The target was a BLUF domain-containing protein from Alphaproteobacteria: MLCRLLYVSRISDAAAANLPHAMEEILVVSARRNTPDAVTGLLLADGASFVQVLEGPDARVIACYERILQDQRHHDIRLRSLASIDERSFPRWSMCGLTLSDLEDKLLAASDIAFELREADPGALLQHLEGLAARHARQLDAAHAKLVAASSSSGRASPTV

The starting design was a 63-residue minibinder: MIYSKVLDLLRKDQKIEILESYSKIDEDGDLIQYIELYDLDKGEKIVYEERKFNKKKRRKNKW

The site comprised a target helix (D58 to Q70), the following loop, a strand (I77 to S84) and nearby residues. All structures and binding effects were computed, not measured. Below, replaced residues are the binder's and their contact partners the target's.

The first variant combined Y3→I, in the helix against I62, Y65, L69 and L79, with I18→E, S21→Y and S23→Y, in the first strand along I77 to S81. Relative to the starting design, predicted binding deteriorated sharply. No reliable pose emerged, possibly because a ring was lost and the strand crowded.

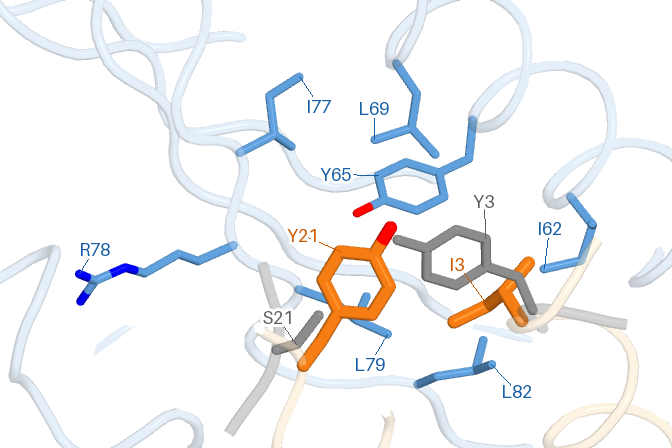
Y3→I and S21→Y near target Y65 and L79, with old side chains gray, new ones orange and target residues blue. Each close-up shows one of several predicted models, with close polar atoms joined by dashes; the text goes by what most predictions agree on, which may be fewer bonds.

L7→G and L10→Q altered helix residues touching D58 and I62, and target M1, L82 and A83, respectively; I18→V and Y22→F altered the strand. Following these replacements, predicted binding was greatly reduced. Q10 hydrogen-bonded to the L82 backbone, but G7 only grazed its partners, suggesting lost hydrophobic packing.

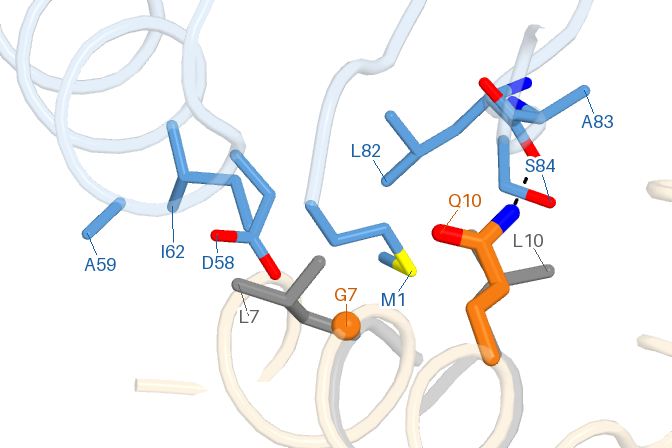
L10→Q and L7→G near target I62 and L82.

V6→L, L10→Y, R11→H and S23→L changed residues that covered L82, formed a salt bridge with D58 and paired with the I77 backbone. The set was predicted to be strongly affinity-reducing. It yielded no dependable pose; histidine probably could not replace arginine's reach and charge.

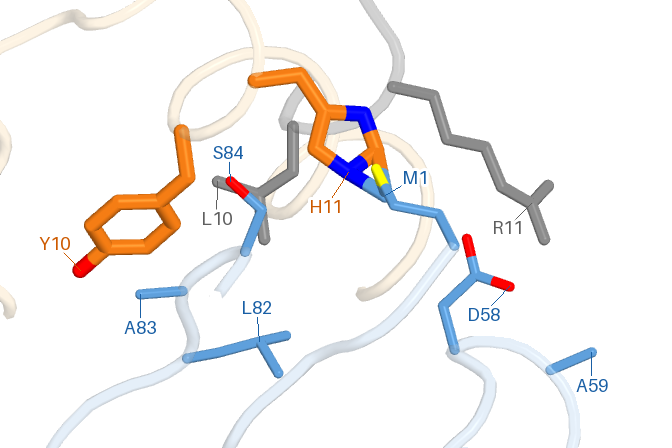
L10→Y and R11→H near target D58 and A83.

M1→H, at the binder's tip against E66, accompanied R11→Y at the salt bridge and S21→Y and S23→Y in the strand. In this variant, the modelled interaction was greatly weakened. Placement was uncertain, as before with these strand tyrosines.

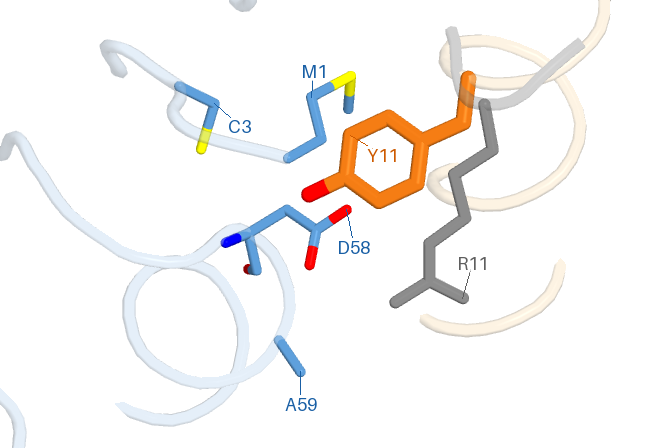
R11→Y near target D58, laid onto the earlier design's pose.

M1→I, Y3→F, L10→V and R11→Y changed the tip and helix contacts spanning E66, L69, L82 and D58. Relative to the starting design, still the working design, predicted binding deteriorated. F3 kept tyrosine's partners, but V10 lost L82 and Y11 offered D58 only a neutral hydrogen bond, both plausible costs.

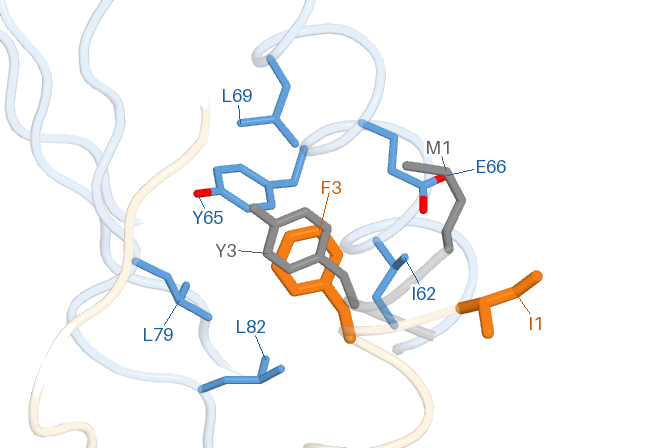
Y3→F and M1→I near target Y65 and E66.

S4→W, at a position grazing I62 and E66, joined V6→W and L10→M over L82 and R11→N at the salt bridge. Predicted binding was then greatly reduced. The complex could not be modelled reliably, perhaps because the tryptophans obstructed the helix.

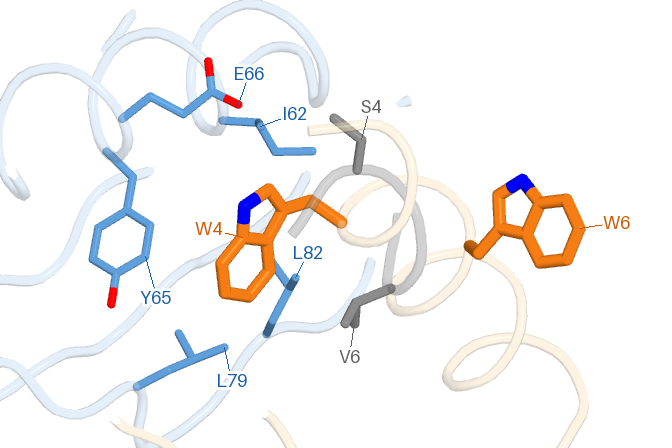
S4→W and V6→W near target I62 and L82.

S4→M and L7→W enlarged helix residues beside I62, while I18→N and S23→W altered strand contacts with L79, S81 and I77. The combination was computed to be strongly affinity-reducing. W7 reached C3 and L82 through S84, but the binder shifted, N18 lost contact and backbone pairing at position 23 disappeared. Excess bulk may have displaced the helix.

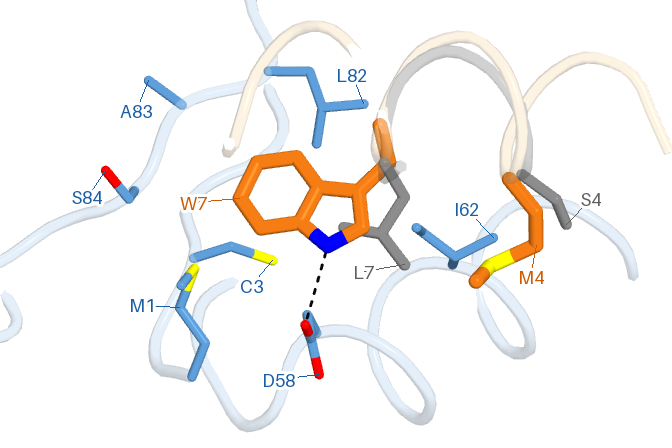
L7→W and S4→M near target C3, D58 and I62.

Y3→F and L7→V trimmed helix residues against I62, while Q14→I and K55→V changed loop residues lacking steady contacts. The modelled interaction was strengthened, and this variant became the working design. F3 and V7 kept their partners, suggesting that the hydroxyl and longer chain were dispensable. V55 grazed Q70, and binder K60 and N61 gained hydrogen bonds to Q72, possibly securing the tail. No replacement could be credited alone.

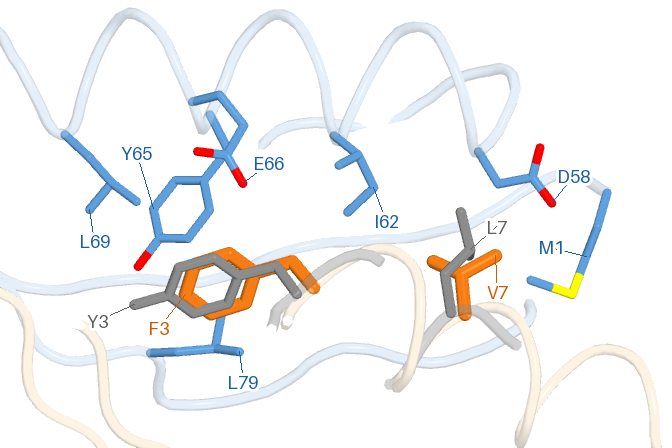
Y3→F and L7→V near target I62 and Y65.

Q33→N changed a strand residue grazing E66 and L69, and K52→I one salt-bridged to E66. In the tail, N61→Y changed a contact with Q72 and R73, and K62→Q a residue whose backbone bonded to R33 and D71. Predicted binding improved, and all four were carried forward. Y61 lay against R73 and Q62 kept the backbone bonds, although the E66 bridge and the bond from position 61 to Q72 were lost. Less positive charge near the target's arginines may have helped, but the contacts did not clearly explain the gain.

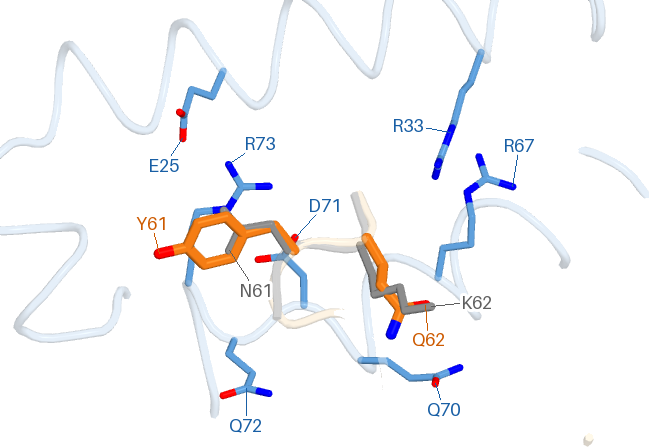
K62→Q and N61→Y near target R33, D71 and R73.

S4→D and V7→I, beside I62, were combined with Y61→H and Q62→N, beside R73 and D71. Following these replacements, predicted binding was essentially unaltered, and the working design stood. I7 added contacts with target M1 and L82, and N62 reached R67, but D4 lay near the like-charged E66, so effects may have cancelled.

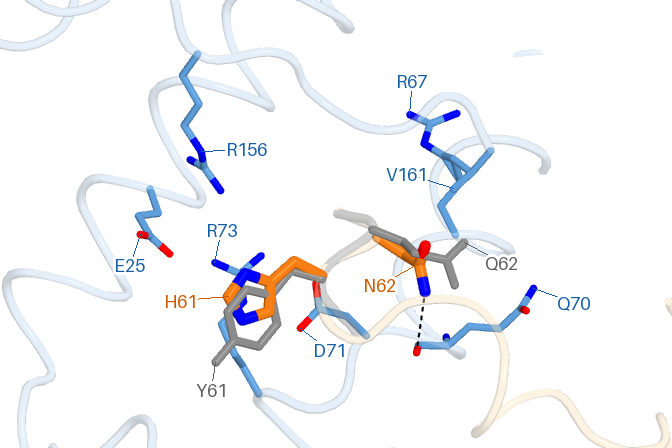
Q62→N and Y61→H near target R67, D71 and R73.

Y61→H and Q62→N recurred with I32→L, which had no steady partner, and K56→S, which grazed Q72. The set was predicted to be roughly affinity-neutral and was not retained. H61 still met R73 and N62 bonded to D71 through its backbone, suggesting tolerance for similar side chains.

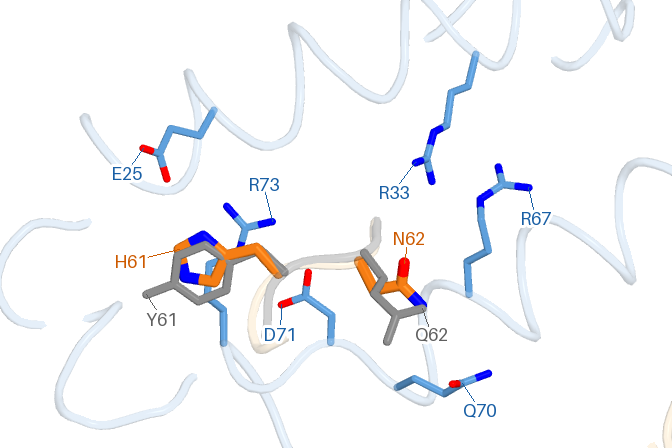
Q62→N and Y61→H near target D71 and R73.

Q62→N next accompanied L10→I over L82 and A83, S21→Y at the hydrogen bond to the L79 backbone, and S23→T opposite I77. The modelled interaction was greatly weakened. I10 lost A83, and Y21 bonded to Y65 instead of L79, whereas T23 kept the strand pairing. Because N62 had been tolerated, the other replacements were likelier causes.

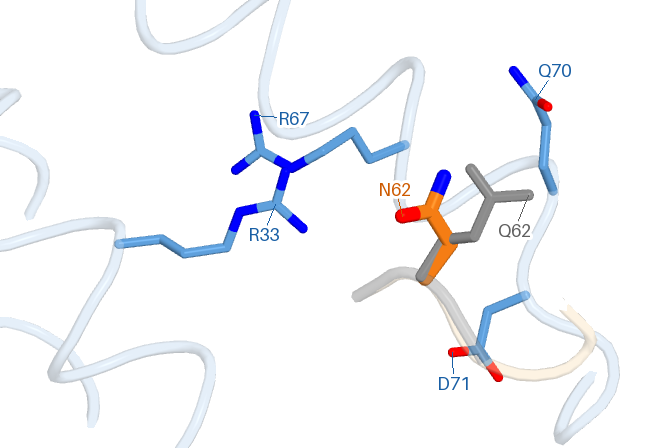
Q62→N near target R67 and D71.

M1→G at the E66 contact and E49→S away from the interface joined Q62→N and W63→F. W63 had nestled among I26, F50, I68 and H74 and hydrogen-bonded to Q52. Predicted binding remained about the same, so the working design was kept. F63 lost Q52 but retained the other partners, suggesting that aromatic packing mattered more than that bond.

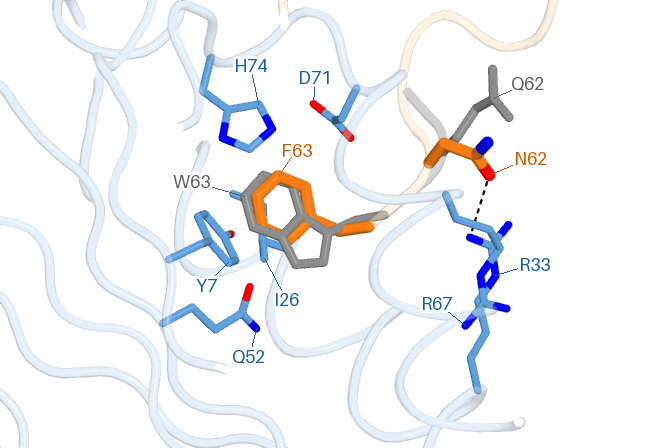
W63→F and Q62→N near target I26, Q52 and H74.

S4→P, V6→T, V7→I and L10→K altered the helix face over I62 and L82. Afterwards, predicted binding was greatly reduced. No trustworthy pose was found; proline may have distorted the helix, and threonine and lysine probably suited the nonpolar surface poorly.

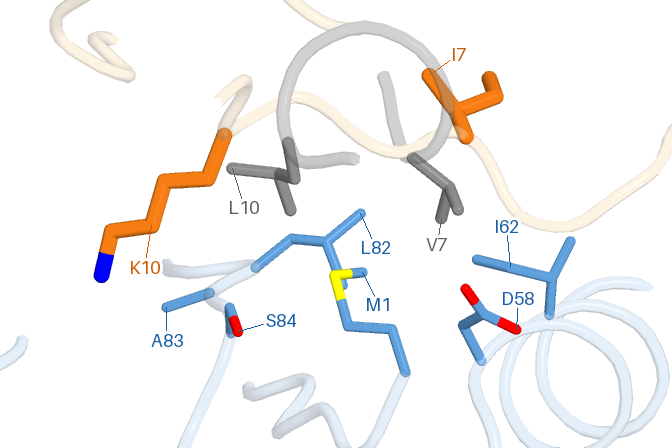
L10→K and V7→I near target I62 and L82, laid onto the earlier design's pose.

F3→H, V7→D and R11→E changed the contacts with Y65, I62 and D58, and K56→Y a light contact with Q72. The set was computed to be strongly affinity-reducing. Its pose was unresolved, consistent with repulsion between the new carboxylates and D58.

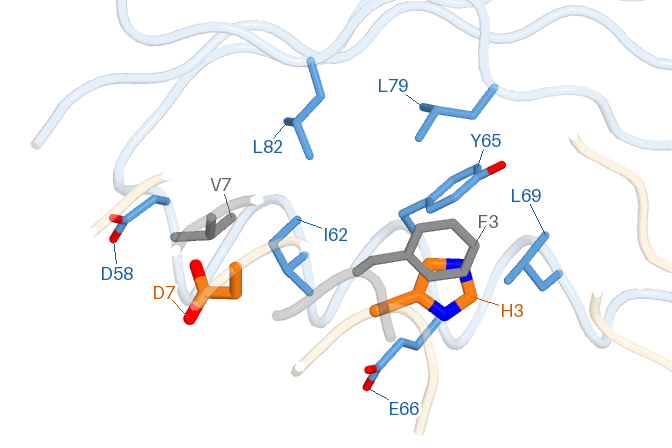
F3→H and V7→D near target D58, I62 and Y65.

F3→K and L10→F altered helix contacts around L79 and L82, while L31→F and N33→V altered second-strand residues grazing L69. In this variant, the modelled interaction was greatly weakened. No pose was credible, perhaps because lysine put charge into a hydrophobic patch.

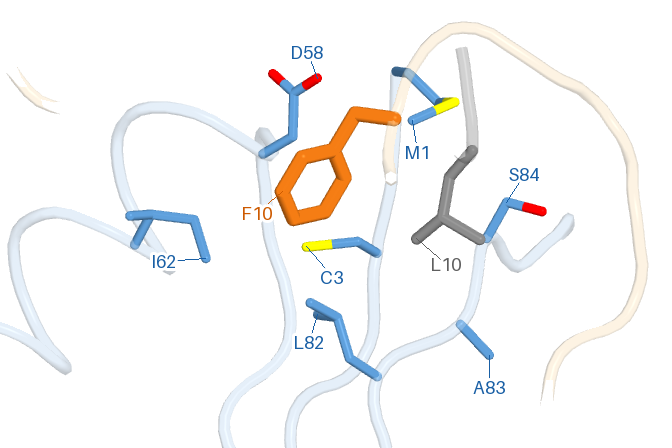
L10→F near target M1, L82 and A83.

M1→R beside E66 and V7→L against D58 and I62 were combined with K56→V near Q72 and R58→N at a hydrogen bond to Q70. Predicted binding persisted roughly unchanged, and the variant was not adopted. L7 reached L82 and V56 rested on Q72, perhaps offsetting the lost Q70 bond.

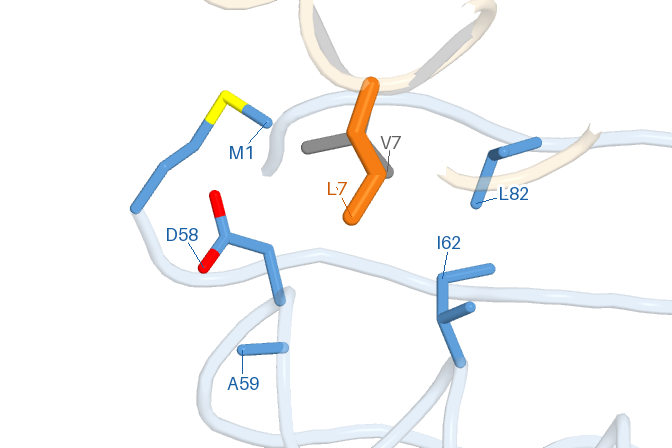
V7→L near target D58, I62 and L82.

The best design carried Y3→F, L7→V, Q14→I, Q33→N, K52→I, K55→V, N61→Y and K62→Q, and was predicted to bind far better than the start, with a confidently modelled interface: MIFSKVVDLLRKDIKIEILESYSKIDEDGDLINYIELYDLDKGEKIVYEERIFNVKKRRKYQW

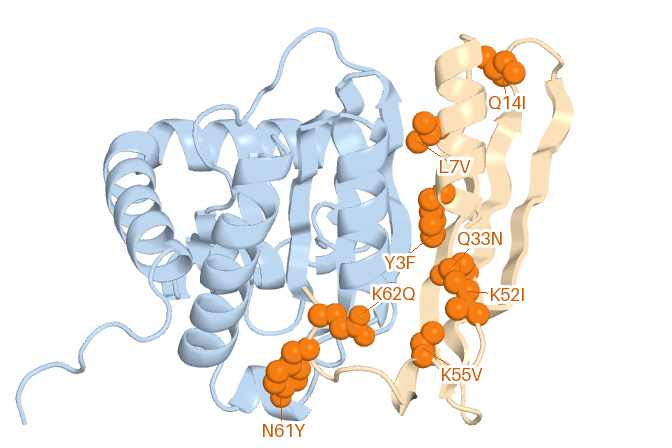
The final complex, with the target pale blue, the binder pale orange and side chains differing from the start as orange spheres.

Although replacements were never tested singly, the predictions favored a closely fitting hydrophobic binder helix: phenylalanine or tyrosine at position 3 against target I62, Y65, L69 and L79, valine at 6, a medium aliphatic residue at 7 and leucine at 10, with R11 countering target D58. In the binder strand, they favored I18 and small serines at 21 and 23, bonded to the target's L79 and I77 backbone. In the tail, they favored backbone bonds to target D71 and Q72, a ring at 61 against target R73 and an aromatic residue at 63 beside target I26, F50 and I68. They disfavored added bulk along the strand, tryptophan, glycine or proline within the helix, new charges on its hydrophobic contacts, and acidic residues near target D58.